A protein surface that mixes nonpolar and charged side chains poses a problem of balance: a binder must cover the greasy patches without stripping water from charges it cannot pair. The site here lies on the bacterial cobalamin biosynthesis protein CbiX, where a helix carrying leucine, tryptophan and glutamates runs beside a β-strand. The binder is a nanobody.

The target sequence is: MARALIIVDHGSRRPEAHAHLLWIAEQVRQRAPELGVYVAHMELAEPSIDTAIDSCVKDGASEIQVHPLFLVPGHHLTQDIPALIQRSSERHPGVRIRMTDAVGSVADLADLILRTL

The starting nanobody is: DVQLVESGGGLVQPGGSLRLSCAYSGSNDYLYMFDWYRQAPGKERELVAGIFQFGSGYADSTNYADSVKGRFTISRDSAKNTVYLQMNSLKPEDTAVYYCNAPKVKPWKLRPYWGQGTQVTVSS

Structure prediction before any mutation:
Amino acid sequence: MARALIIVDHGSRRPEAHAHLLWIAEQVRQRAPELGVYVAHMELAEPSIDTAIDSCVKDGASEIQVHPLFLVPGHHLTQDIPALIQRSSERHPGVRIRMTDAVGSVADLADLILRTL
Amino acid sequence: DVQLVESGGGLVQPGGSLRLSCAYSGSNDYLYMFDWYRQAPGKERELVAGIFQFGSGYADSTNYADSVKGRFTISRDSAKNTVYLQMNSLKPEDTAVYYCNAPKVKPWKLRPYWGQGTQVTVSS
């Protein structure tokens, strides 16, 4: 019933990267106010995906989607996040946890690029 | 928790100008984003303008609802912990309660934080 979206980047020690992730997350929240929107990082910054999932569950989410904000597929997308989701599902058996397509994998990315011209 | 206090509302004739202020306090974290929303009687709250600061040395990024582009300007004075909305060429349809919003993550969920609002009335 309650739906959460976790937007995940690689992580960075740079404040500008954190700020940019927050801006993207706010743009999503404004367009989908029914979603609980969370942020997470693979490394170098808080929170981790595990911590964000726990926070979603504490806030009452029954459905969690993890969106990788990655342009290209790599080990995180193909192995790390899927393995983490499997383990987190075992920790939270009443919650459906899934990975979305990464932002770099959607066909509309070409249209987005053209809109920047 | 962040605290937001709007001011500067009032009654103004069509074509007039007002500047709204949003003073913010109560956060240890740097606040990257602020929005102005408005709510007219019988309508849902709608986004008017947003300002985002990517970091030191970068210009602020701003965005506006189509209905206010070219008339309204959002700005930020970090030394005064204040965000402004300069409203020019005001029209009766701009009549609303204007709310300042500071989106922030707490603990890990992105949440809006609202002020109490300030009334703007555009009338002859």

Residues are numbered sequentially along each chain, not by an antibody scheme. All structures and binding outcomes here are computed predictions, and experiments might show something different.

At the start, binder Y32 and M33 in CDR1 and F52 and F54 in CDR2 lie against the target helix, while CDR3 reaches from that helix to the strand. Each trial edits the template, meaning the best nanobody so far.

The first trial combines Y58K and K109Y. Engineered into the template, these edits are predicted to loosen binding greatly. Binder Y58 has no stable partner beforehand, while K109 rests against target Y38. The variant cannot be placed reliably on the target, so its contacts offer no explanation and neither edit can be singled out. The template stays as it is.

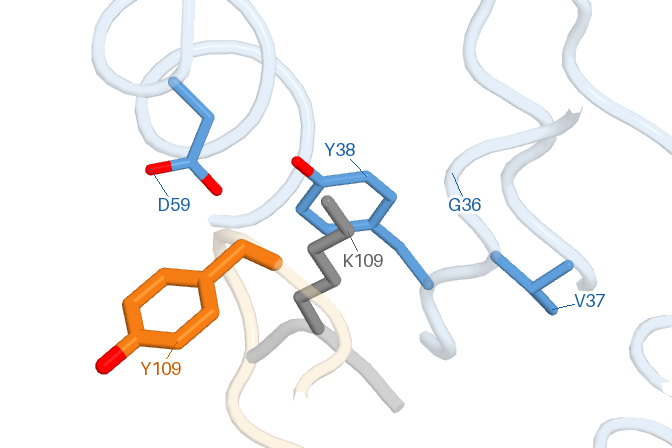
K109Y is overlaid on the template pose near target V37, Y38 and D59, with the old side chain gray, the new one orange and target residues blue. Dashes in these pictures mark polar contacts in a single prediction; the text follows the consensus of the predictions, so the two can differ.

For the variant with Y32F and W108L, binding is expected to deteriorate sharply. In the template, binder Y32 touches target A19, and W108 spreads across target E46, P47, T51 and S55. The edits remove a hydroxyl from one and replace the ring of the other with a branched chain. No dependable pose emerges to show which matters, and both are discarded.

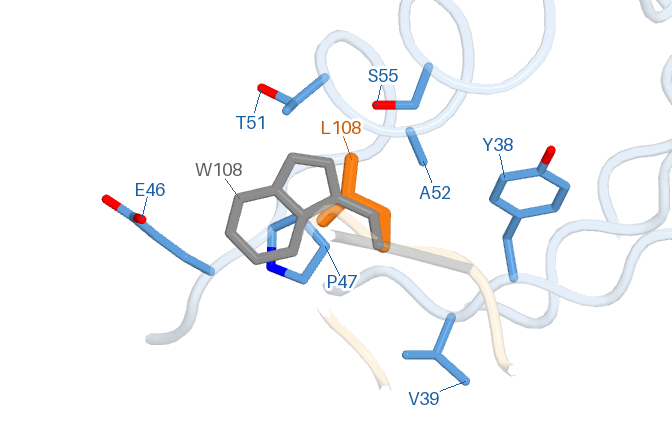
W108L is shown with target E46, P47, T51 and S55.

Taken alone, Y58F is a non-event for predicted binding. Neither tyrosine nor phenylalanine at this position holds a lasting contact with the target, so the hydroxyl appears to contribute little in this design. The template keeps Y58.

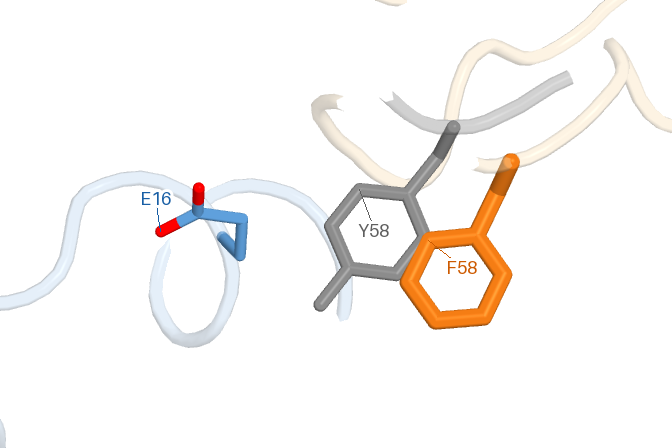
Y58F is shown with target E16.

If we introduce F52Y and R111K, we can expect looser binding. Binder F52 lies against target A19 and W23, and binder R111 forms a salt bridge with target D59. A hydroxyl may be unwelcome on that nonpolar patch, or lysine may reach the carboxylate less well than arginine. The new pose is too uncertain to decide, and neither edit is kept.

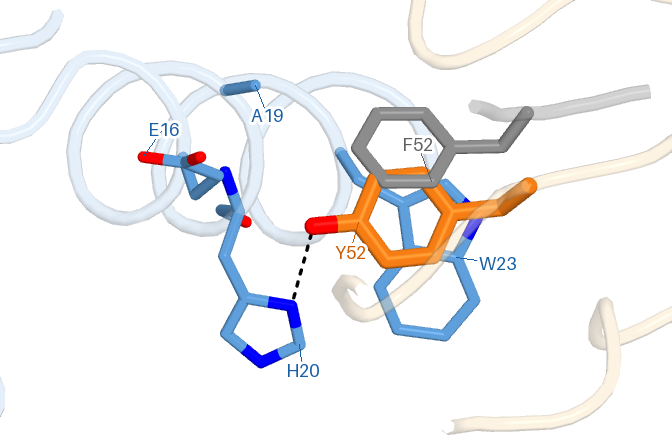
F52Y is shown beside target A19, H20 and W23.

With Y32F and W108G, the modelled complex seems far more loosely bound. Glycine leaves no side chain to cover target P47 and its neighbours, and it makes the backbone more flexible, but there is no trustworthy pose to inspect. Because Y32F accompanies both W108G and W108L, these losses do not establish that the tryptophan is needed. The template is unchanged.

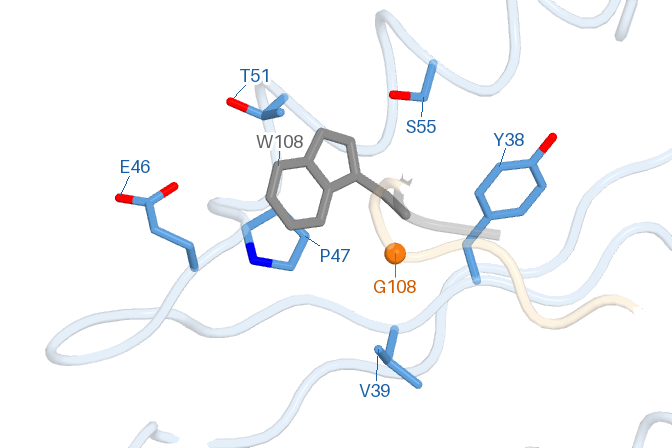
W108G is shown with target V39, E46, P47, T51 and S55.

In this binder, F52N reduces predicted binding. A small polar amide replaces the ring that covers target A19 and W23, and the nanobody no longer settles into a clear position. This single edit suggests that the patch prefers a nonpolar partner, which also fits the earlier result with tyrosine. F52 stays.

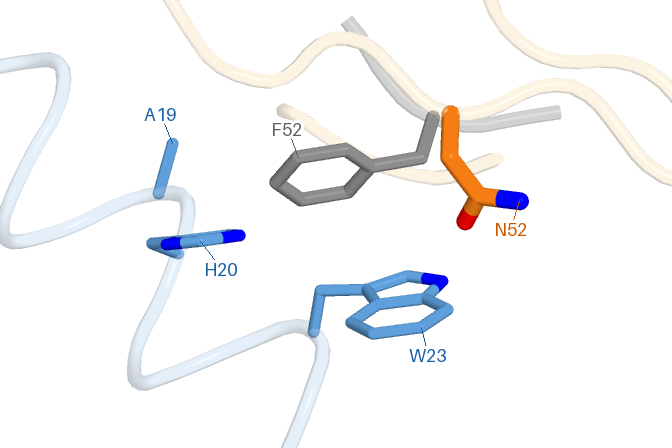
F52N is shown beside target A19, H20 and W23.

Built into the template, F54N greatly tightens predicted binding. The phenylalanine lies against target H20, whereas the asparagine only grazes target E16 and A19. Elsewhere, binder W108 gains a backbone-to-backbone hydrogen bond with target V39. The local contacts do not explain the gain; possibly the nanobody shifts so that CDR3 pairs better with the strand. F54N enters the template.

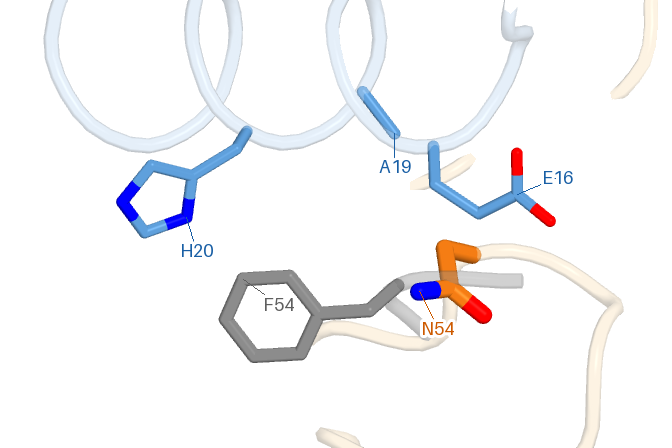
F54N is shown beside target E16, A19 and H20.

For the P103Y variant, computed binding deteriorates severely. Binder P103 sits against target E26, and with tyrosine there the complex has no well-defined arrangement. Proline is compact and restricts the backbone, so the edit may crowd the helix, disturb the shape of CDR3, or both. It is set aside.

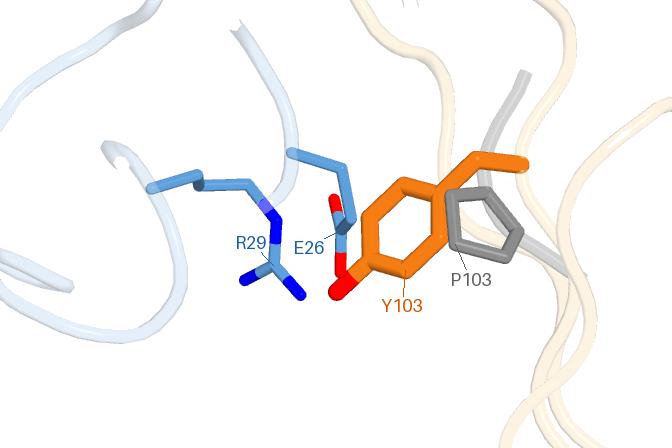
P103Y is overlaid on the template pose near target E26 and R29.

Together, W108A and K109R are a gain for predicted binding. Binder A108 keeps the backbone hydrogen bond to target V39 and the contact with P47, giving up target E46, T51 and S55 while picking up A52. Binder R109 still lies on target Y38 and adds a salt bridge to D59, and binder P112 regains its starting contact with target R29.

A backbone hydrogen bond needs no large side chain, and arginine can lie along an aromatic ring while offering its charged end to a carboxylate. Either edit may contribute, and both enter the template.

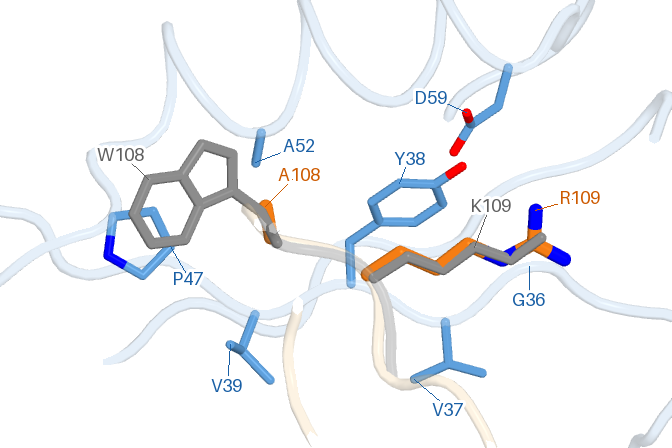
W108A and K109R are shown with target Y38, V39, P47, A52 and D59.

If we introduce P103V and R111K, the prediction is much looser binding. Valine still touches target E26, but lysine loses the salt bridge to target D59 and finds no other regular partner. Binder L110 leaves target R29 and meets V39, while binder A108 picks up target Y38. The lost charge pair and a shifted loop are both plausible causes, and the added contacts evidently do not compensate. Neither edit is retained.

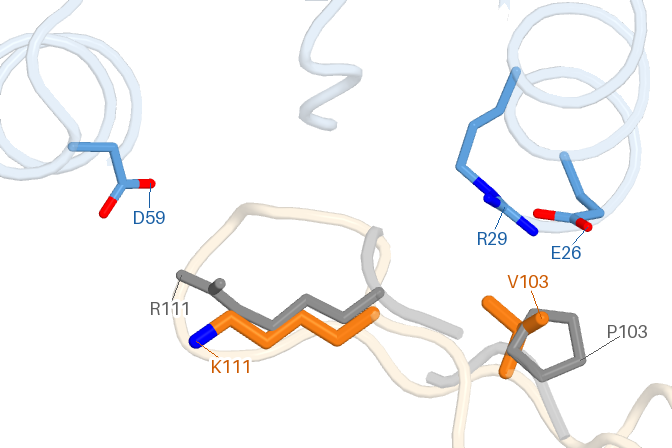
P103V and R111K are shown with target E26, R29 and D59.

With V105M, the computed complex seems more loosely bound. Binder V105 touches target L22 and V39, linking helix and strand. Methionine keeps both and reaches target P47, but binder L110 loses its contact with target R29. The longer, more flexible chain may displace the neighbouring part of the loop, so that extra reach comes at a net cost. V105 stays.

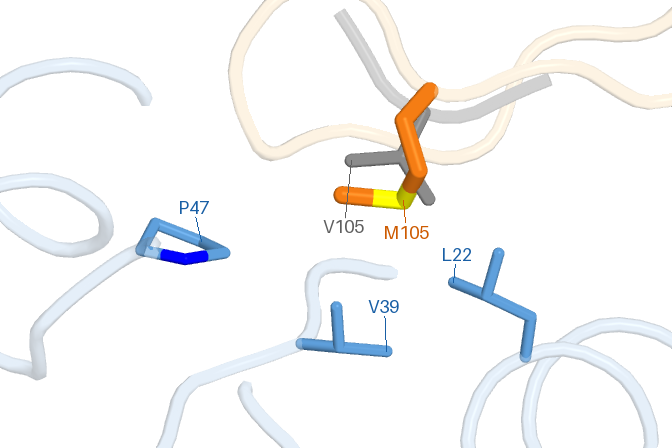
V105M is shown among target L22, V39 and P47.

In this binder, P103E with L110I strongly reduces predicted binding. In the template, binder L110 touches target A25, E26 and R29, and its backbone hydrogen-bonds to that of target V37. Isoleucine branches closer to the backbone and might fit poorly there, while glutamate at binder position 103 would bring a negative charge next to target E26. Without a reliable pose these remain conjectures, and the pair is dropped.

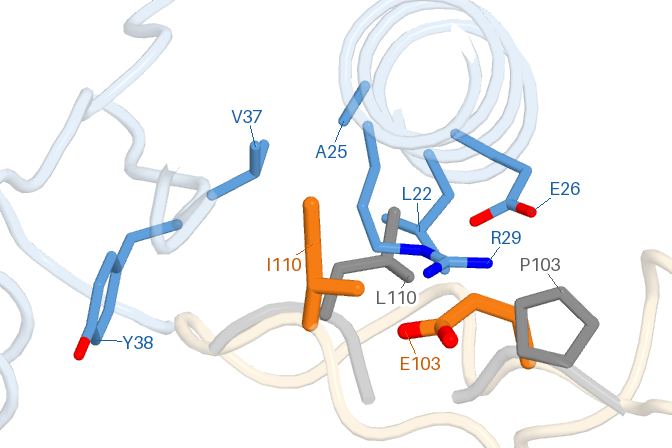
L110I and P103E are overlaid on the template pose near target A25, E26, R29 and V37.

Engineered into the present template, which carries A108 and R109, P103Y is again predicted to loosen binding greatly. As before, a proline resting on target E26 gives way to a complex of uncertain geometry. The intervening changes in CDR3 apparently do nothing to accommodate tyrosine, and P103 remains.

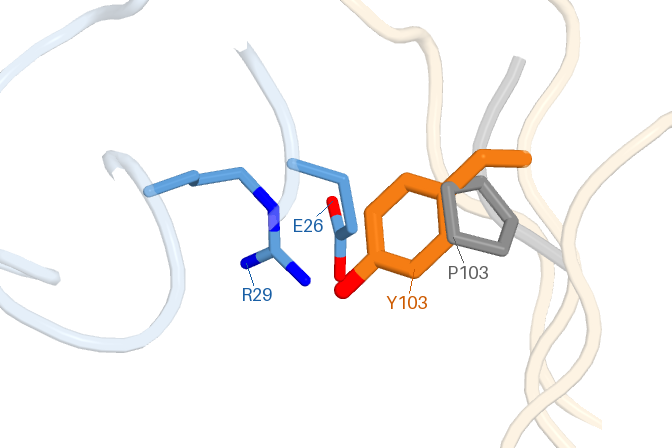
P103Y is overlaid on the present template pose beside target E26 and R29.

For the variant with P103A and A108G, modelled binding deteriorates steeply. The template uses these side chains to touch target E26 and target P47 and A52, respectively; the variant has no convincing placement. Both edits remove carbon and free the backbone, so a floppier CDR3 is a reasonable inference, although their effects cannot be separated. Both are discarded.

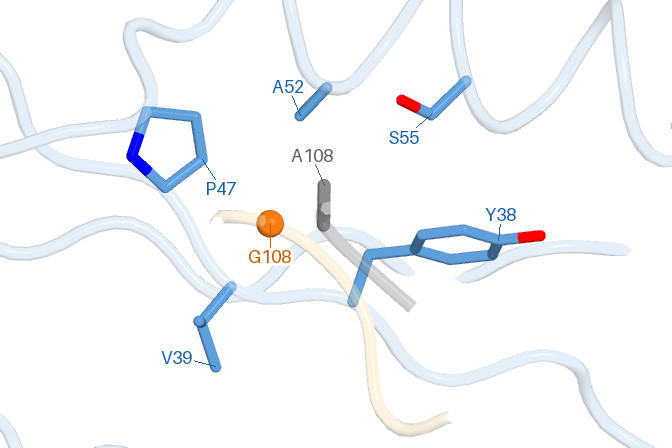
A108G is shown with target V39, P47 and A52.

The combination of D35Y and N54F is a predicted gain for binding. Binder D35 hydrogen-bonds to target Q30 but sits near the like charge of target E26. Y35 instead lies against E26 and hydrogen-bonds to target Q27. The restored F54 returns to target H20, while binder Y32 gains target H18 and binder Y58 gains target E16.

Relief of charge repulsion is a plausible contribution, but D35Y is not tested alone. Since removing F54 helped earlier, its return may be a cost that is outweighed, or its value may depend on its neighbours. Both edits enter the template.

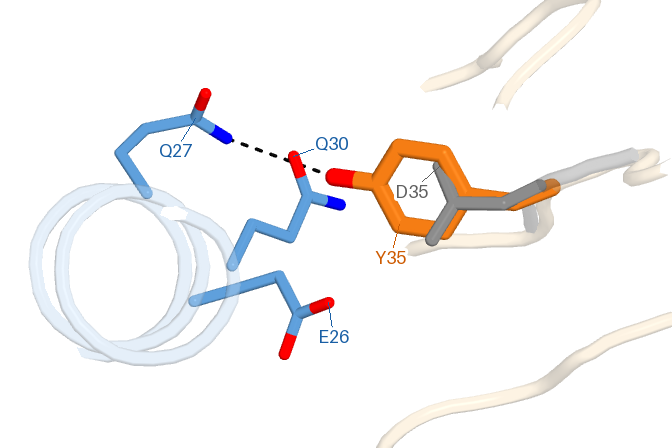
D35Y is shown beside target E26, Q27 and Q30.

If we introduce F54I and Y58H, we can expect far looser binding. Binder F54 and Y58 now rest on target H20 and E16, respectively. Smaller side chains may cover this end of the helix less well, but the variant's position is unresolved and the cause stays open. The template keeps both original rings.

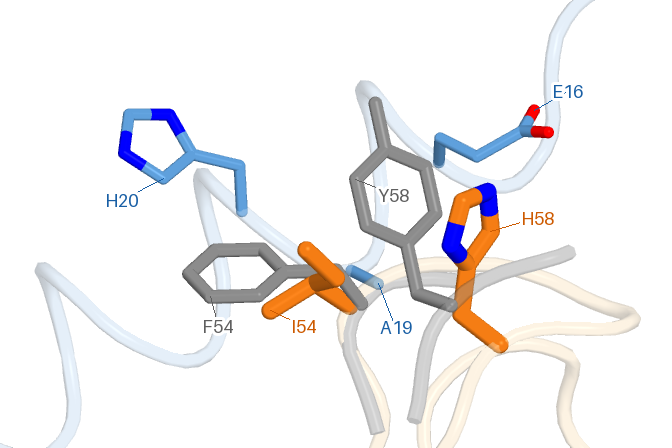
F54I and Y58H are overlaid on the template pose near target E16, A19 and H20.

With M33Q, the predicted complex seems much more loosely bound. Binder M33 nestles against target L22, W23 and E26. Glutamine retains the latter two contacts but trades packing on L22 for a hydrogen bond to its backbone. Binder Y32 also loses target H18 and L22, and binder Y58 loses target E16. The new bond probably cannot repay the cost of dehydrating an amide and disturbing nearby packing. M33 stays.

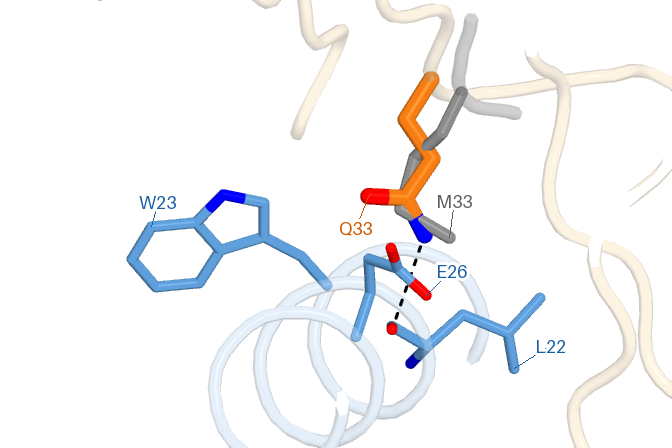
M33Q is shown among target L22, W23 and E26.

In this binder, R109N with P112R sharply reduces computed binding. Binder R109 lies on target Y38 and pairs with D59, a salt bridge that neutral asparagine cannot make. Binder P112 touches target R29, where an arginine would bring like charges together. Either could do harm, and no credible pose distinguishes them. Neither edit is kept.

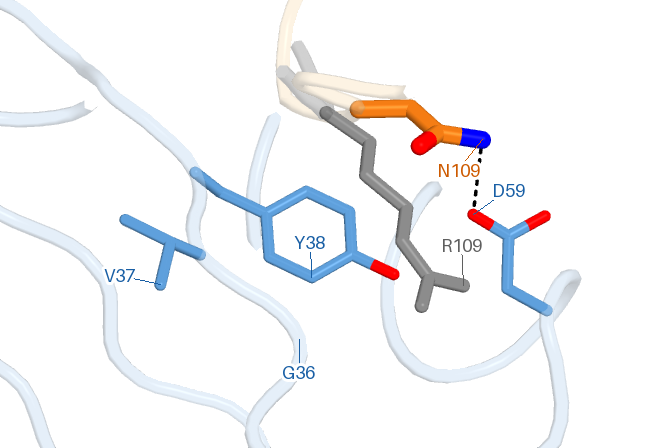
R109N is shown with target V37, Y38 and D59.

The best design overall carries D35Y, W108A and K109R, with position 54 back to its starting phenylalanine. It is predicted to bind far better than the starting nanobody, and its interface is modelled with confidence.

Its sequence is: DVQLVESGGGLVQPGGSLRLSCAYSGSNDYLYMFYWYRQAPGKERELVAGIFQFGSGYADSTNYADSVKGRFTISRDSAKNTVYLQMNSLKPEDTAVYYCNAPKVKPARLRPYWGQGTQVTVSS

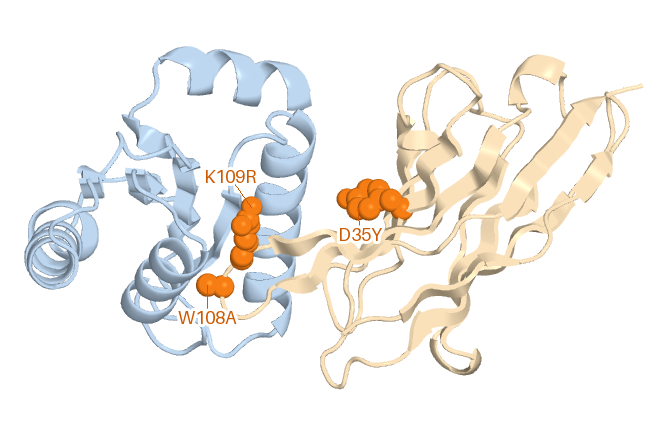
The whole final complex is shown with the target pale blue, the binder pale orange and side chains that differ from the start as orange spheres.

Along the target helix, the predictions favor nonpolar cover: methionine at binder position 33 against target L22 and W23, and phenylalanine at binder position 52 against target A19 and W23. Polar amides fare worse at both. The best design also places a neutral tyrosine at binder position 35 beside target E26 and Q27, with binder Y32 and Y58 extending the contact. Binder position 54 is less settled, since asparagine and phenylalanine each appear in an improved design.

In CDR3, the favored arrangement pairs the backbones of binder A108 and L110 with target V39 and V37, and directs binder R109 and R111 toward target D59. Alanine suffices at binder position 108 alongside R109, valine is preferred to methionine at 105, and every variant that replaces P103 fares far worse, although only tyrosine is tested alone. On the weaker evidence of paired edits, the predictions also favor avoiding glycine at binder position 108, lysine at 111, and like charges next to target E26 or R29.